How does a small helical protein grip a surface where greasy side chains lie among acids and exposed backbone? That is the problem posed by this site on CheW, a purine-binding chemotaxis protein from a Clostridia bacterium. All structures here are predicted, and every verdict on binding is computed from them rather than measured.

Target sequence: MEQFVVFKLGQEEYGLDILKVQEIIRPFKPVKLPNSPDYVLGIIDLREEIIPIIDLKRFLNLGSLAETEETRIIVLKQNEHALGILVDEVEEVLRIDQQKITSSGDFEHNLNKEFIYGIAKVEGRLIVLLDLATVI

Starting binder, with 83 residues: SREEERRRGVEALRQALDVVSARYLGKFSGRKIMRLAPALALLFGAALTADEIREMVREHAELFPGLTPEEVVREYEEYIRRR

This is the structural model for those sequences.
Amino acid sequence: MEQFVVFKLGQEEYGLDILKVQEIIRPFKPVKLPNSPDYVLGIIDLREEIIPIIDLKRFLNLGSLAETEETRIIVLKQNEHALGILVDEVEEVLRIDQQKITSSGDFEHNLNKEFIYGIAKVEGRLIVLLDLATVI
Amino acid sequence: SREEERRRGVEALRQALDVVSARYLGKFSGRKIMRLAPALALLFGAALTADEIREMVREHAELFPGLTPEEVVREYEEYIRRR
């Protein structure tokens, strides 16, 4: 695993394995689902696929997202299932050597460790690498 | 309690499937809509029992054409096992 889509939640940088990313799209309004958890924004129809959309910031307990021109949905796919995550901004695709990735167990962070693949330090940047397979 | 929270999630999932059925009946196959149900269950924290799946299949027969309730239970259990 060497390439990651780097994105922002607030001022912090996060990464997802590029092999899990189907596409990145501009937001459009999802169909709301009644009585769903507040991080579930609803569902969208994307080219004959019905995809649930979540506010990733709320899901990870990092606050709420205010939509701007930089806001994006990252569409993740695993097997036959897809999940859209709303993020503040998508920055780049970055190659990260495995040697620069450390276990989340040695990192002081408030995130639920279930979703952390590892932590990377690259050129003075701290990037939290996520694994959302259990949600897809 | 955890069971009360799970049951609220199951009820929210049932309501979500009502919305999906009302919006997408006739546009998408039942199998495509069926794949959404386990994903929403995970997002809602609603671990489904076999009886709840059977009830949902009966209530949403249009989403599961040609499948028995037991076949849907098996597909759900396989989905959960692969995670």

Each round applies substitutions to the incumbent, the best design so far.

## Round 1

Do Q15L, V19F and R83Q favour or disfavour binding? They are predicted to disfavour it strongly, and no reliable complex emerges. The binder's Gln15 hydrogen-bonds to target Asn35, and its Arg83 to target backbone. Leucine cannot form such bonds, glutamine has less reach than arginine, and phenylalanine may crowd target Leu33 and Pro34. Any could be responsible.

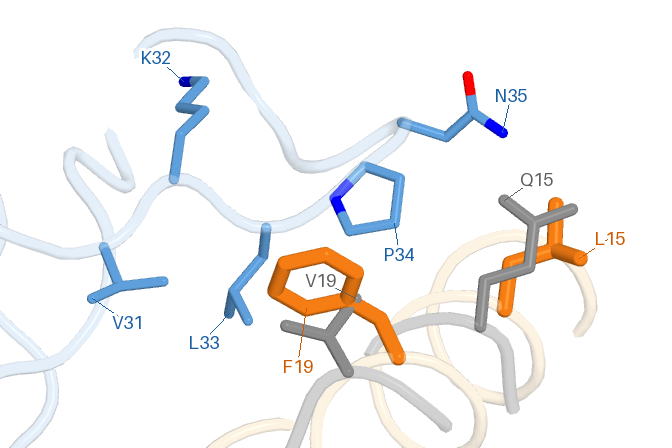
V19F and Q15L beside target Leu33, Pro34 and Asn35, with old side chains gray, new ones orange and target residues blue. Each close-up shows one of several predicted models, with close polar atoms joined by dashes; the description keeps to bonds found in a majority of the models.

## Round 2

Are G9R, G26R and L40I likely to reinforce the interaction? No, they likely undermine it badly, leaving the binder's placement uncertain. Neither glycine steadily touches the target, while binder Leu40 rests on target Leu33. Losing the loop glycine might strain the fold, but the contacts do not identify a cause.

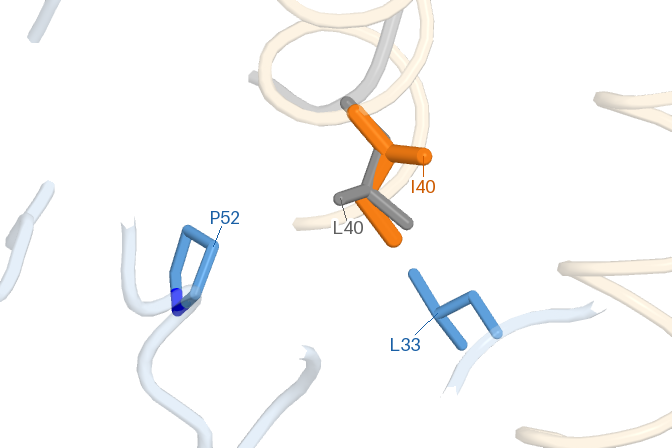
L40I with target Leu33 and Pro52.

## Round 3

With A12D and Q15W, would the binder hold on more firmly? No, far less firmly, the prediction says. Binder Asp12 gains a hydrogen bond to target Asn35, while Trp15 trades glutamine's bond for packing against Pro34 and Asn35. Binder Phe44 also shifts from target Val40 to Leu33, so the added bulk may unsettle the fit.

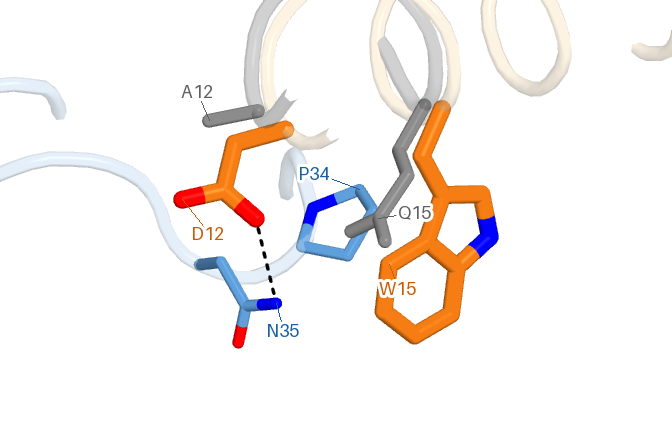
A12D and Q15W with target Pro34 and Asn35.

## Round 4

How do L40S and F44R affect binding? They are expected to disfavour it heavily, and no dependable pose remains. Binder Leu40 and Phe44 cover target Leu33, Ser36, Pro37 and Val40. A small polar group and a charge are plausibly poor covers for this largely nonpolar patch.

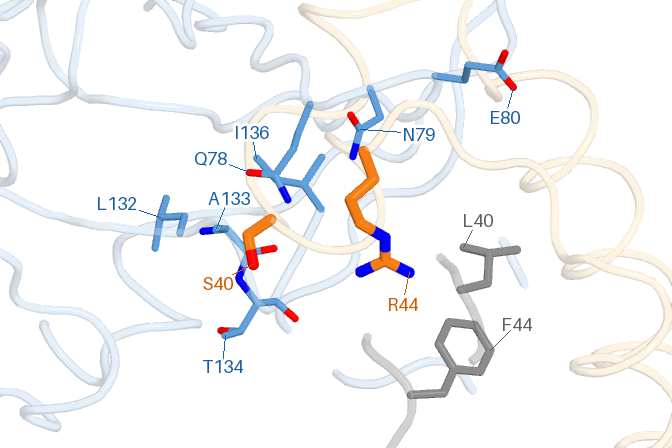
F44R and L40S, with the variant laid onto the earlier design's pose, shown with target Gln78 to Glu80, Leu132 to Thr134 and Ile136.

## Round 5

Is the interaction likely to be reinforced by A16M, L36R and R83Y? No, it is likely much weakened, with no trustworthy arrangement found. Arginine brings charge to where binder Leu36 meets target Ile50 and Pro52. Methionine may also overfill the space by target Leu33, and tyrosine may miss the backbone bonds of binder Arg83.

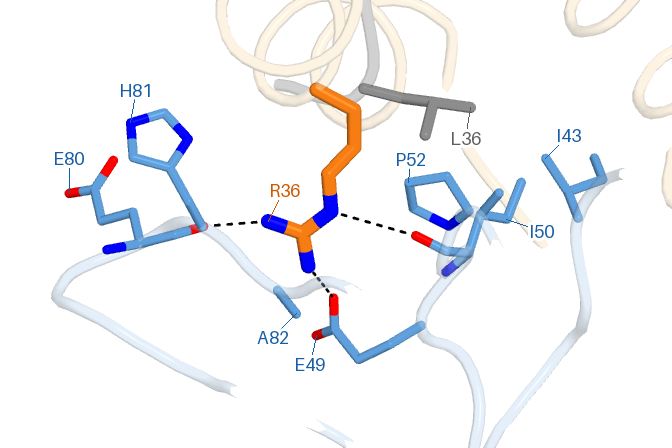
L36R among target Ile43, Ile50, Pro52 and His81.

## Round 6

Would A12P and L40V give a firmer hold? No, the modelled hold is far weaker and the docking unresolved. Proline may distort the binder's first helix where Ala12 touches target Asn35, and valine may fall short of target Leu33.

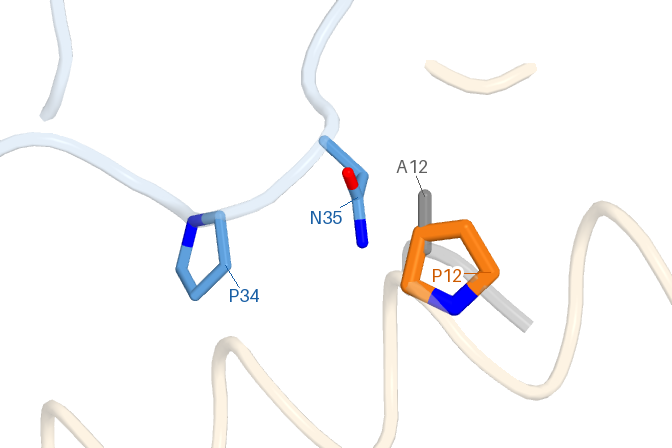
A12P beside target Pro34 and Asn35.

## Round 7

Do V19L and L36E favour binding? They disfavour it sharply in the prediction, which settles on no convincing complex. Leucine enlarges the side chain facing target Leu33 and Pro34, and glutamate puts an acid against target Ile50 and Pro52. Both charges at binder position 36 have now accompanied large losses, suggesting a nonpolar preference, though neither is tested alone.

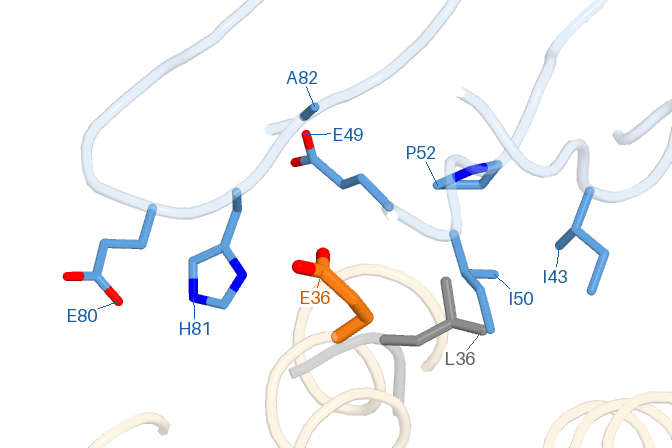
L36E among target Ile43, Glu49, Ile50 and Pro52.

## Round 8

Are F44Y and G45R likely to strengthen the interaction? Yes, it is likely reinforced, and this design becomes the incumbent. Binder Tyr44 keeps an aromatic ring on target Ser36, Pro37 and Val40, while Arg45 only grazes target Tyr39. Elsewhere, binder Arg23 reaches target Val31 and binder Tyr24 leaves Asp45. These modest shifts do not clearly explain the gain.

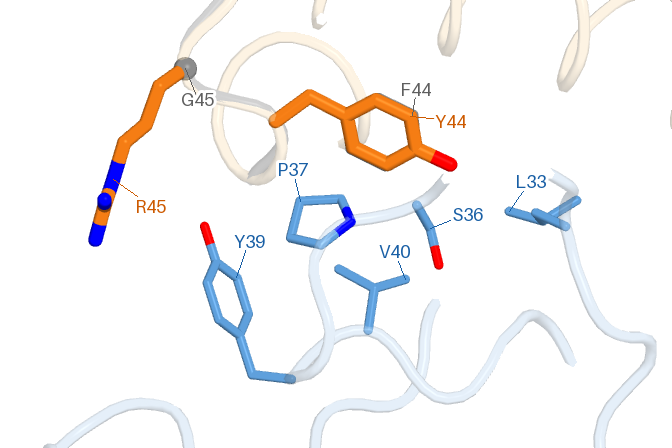
F44Y and G45R with target Ser36, Pro37, Tyr39 and Val40.

## Round 9

With A16Y and Y24H, would the grip be firmer? No, it is predicted to be far looser, without a credible pose. Tyrosine may be too large where binder Ala16 meets target Leu33, and histidine offers a smaller, more polar ring to target Ile43 and Ile50.

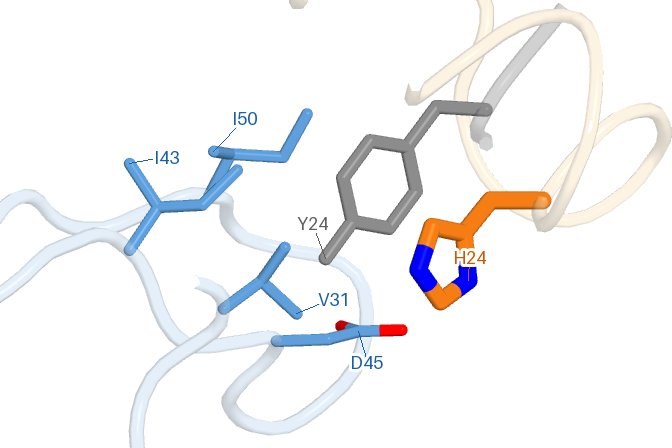
Y24H with target Val31, Ile43, Asp45 and Ile50.

## Round 10

What do R23A, R35H and L43V do for binding? They greatly disfavour it, as computed. Binder Ala23 loses target Val31, while His35 still touches target Glu80 and His81. Binder Val43 keeps its backbone bond to target Tyr39 but gives up Pro52 and Ile54 for Val135. The thinner packing probably matters, and a new salt bridge from binder Arg45 to target Glu114 does not compensate.

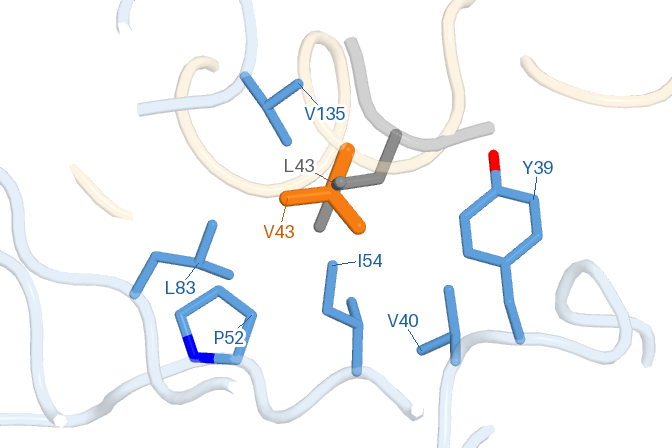
L43V with target Tyr39, Pro52, Ile54 and Val135.

## Round 11

Is reinforcement likely from A12S and K32E? No, the interaction is likely severely undermined. Binder Ser12 adds a hydrogen bond to the backbone of target Asn35, but Glu32 loses lysine's bond to the backbone of target Glu48. Repulsion from target Glu48 and Glu49 is a reasonable suspect.

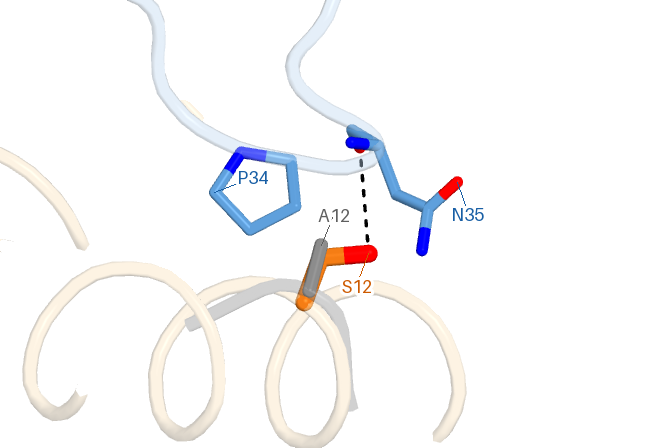
A12S with target Pro34 and Asn35.

## Round 12

Would the binder hold more firmly with Y24F and Y79L? No, it is expected to hold less firmly. Binder Phe24 keeps target Ile43 and adds Val31 and Asp45, but loses Ile50. Binder Leu79 still touches target His81 but cannot bond to the backbone of Ile136, and binder Leu42 slips off target Val135. The blame cannot be divided.

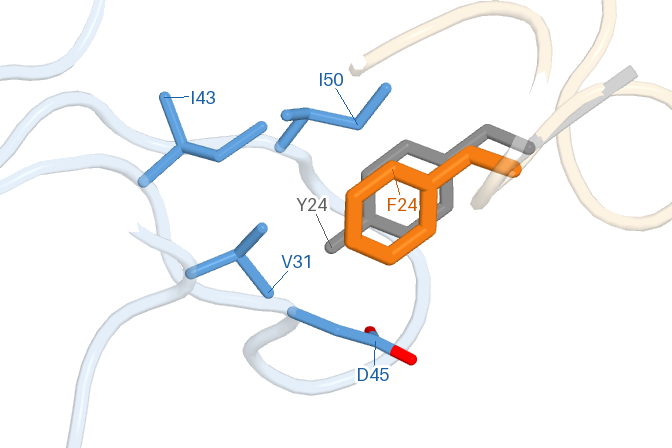
Y24F with target Val31, Ile43, Asp45 and Ile50.

## Round 13

Does Y24F paired with A39V favour or disfavour binding? The pair is predicted to favour it and enters the incumbent. Binder Phe24 now covers target Val31, Ile43 and Ile50. Binder Val39 reaches target Pro52 and His81, which alanine does not steadily touch, plausibly filling a gap. Since Y24F also appears in round 12, the accompanying substitution evidently matters.

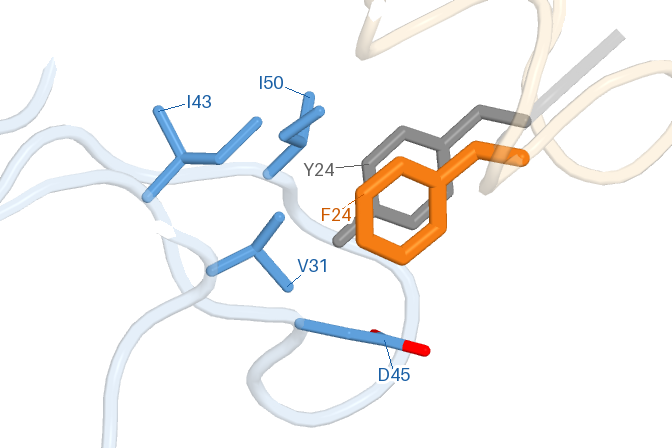
Y24F against target Val31, Ile43, Asp45 and Ile50.

## Round 14

Are Q15E, P38F and L42I likely to reinforce the interaction? Yes, likely so, and all three are carried forward. Their own contacts hardly change: binder Glu15 bonds to target Asn35, Phe38 brushes His81, and Ile42 rests on Val135. Nearby, binder Lys32 gains a salt bridge to target Glu49, and binder Ile33 meets Ile50. Removing proline may let the second helix settle better, but no substitution is isolated.

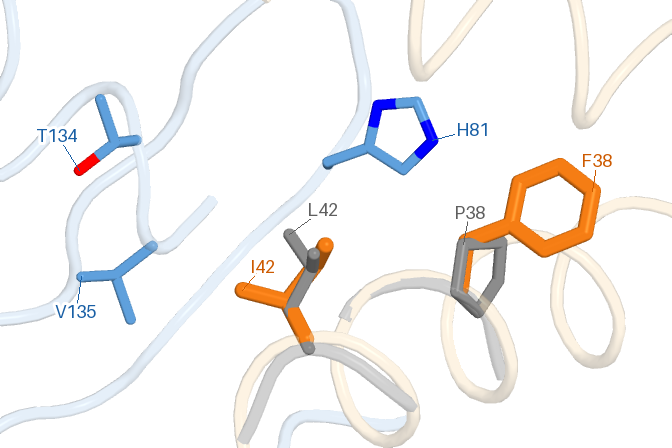
L42I and P38F with target His81, Thr134 and Val135.

## Round 15

Would L40I, R45A and Y79A tighten the hold? No, the modelled hold is about as firm as before, so the incumbent stays. Binder Ile40 only skims target Leu33, Ile43 and Pro52, Ala45 loses a faint touch on target Tyr39, and Ala79 gives up target Ile136. Binder Leu43 gains target Val40. This tolerance suggests that neither L40I in round 2 nor the lost tyrosine bond in round 12 fully explains those setbacks.

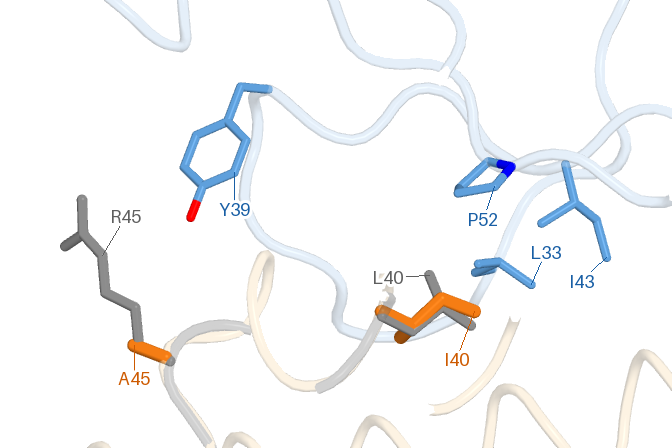
L40I and R45A with target Leu33, Tyr39, Ile43 and Pro52.

## Round 16

Do Y44F and Y79F favour or disfavour binding? They are predicted to do neither, and the incumbent is retained. Binder Phe44 covers the same target Ser36, Pro37 and Val40. Binder Phe79 keeps target His81 but loses Ile136, which binder Val39 now touches. Neither hydroxyl appears essential here.

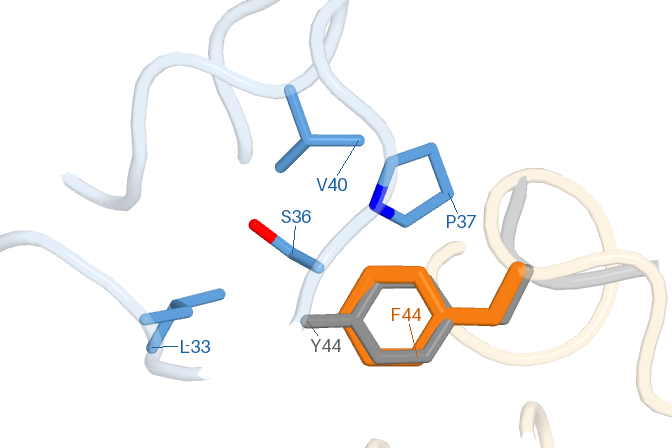
Y44F with target Leu33, Ser36, Pro37 and Val40.

## What the target wants

The best design comes from round 14 and is predicted to bind far better than the start, with a confidently modelled interface. It carries Q15E, Y24F, P38F, A39V, L42I, F44Y and G45R.

Final binder: SREEERRRGVEALREALDVVSARFLGKFSGRKIMRLAFVLAILYRAALTADEIREMVREHAELFPGLTPEEVVREYEEYIRRR

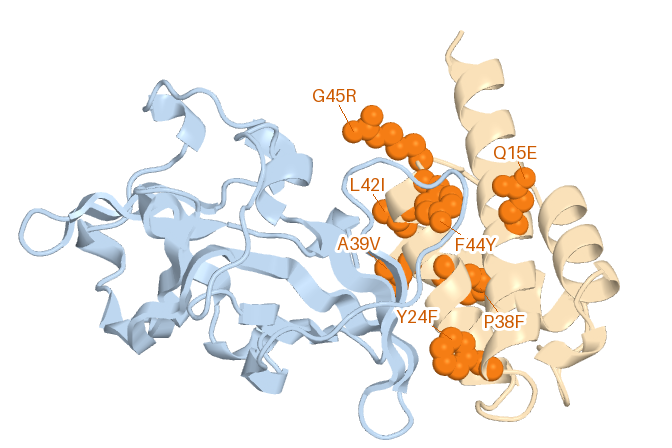
The whole final complex, with the target pale blue, the binder pale orange and side chains that differ from the start as orange spheres.

The predictions favour a close-fitting nonpolar core. Binder Phe24, Phe28, Leu36, Val39 and Leu43 together cover target Ile43, Ile50, Pro52 and Ile54, with Ile42 on Val135. Around target Leu33 and Pro34, they favour compact side chains at binder positions 16 and 19, and leucine or isoleucine at 40. Binder position 44 suits either phenylalanine or tyrosine against target Pro37 and Val40.

At the rim, the favoured designs keep alanine at binder position 12 and a hydrogen-bonding side chain at 15, both facing target Asn35. Binder Lys27, Lys32 and Arg35 pair with target Asp45, Glu49 and Glu80, and Arg83 bonds to target backbone. Binder positions 45 and 79 appear more forgiving.

The predictions argue against charge at binder positions 36 or 44, an acid at 32, extra bulk at 16 or 19, proline at 12, and a shorter side chain at 43. Because every round changes several residues, each of these cautions remains an inference.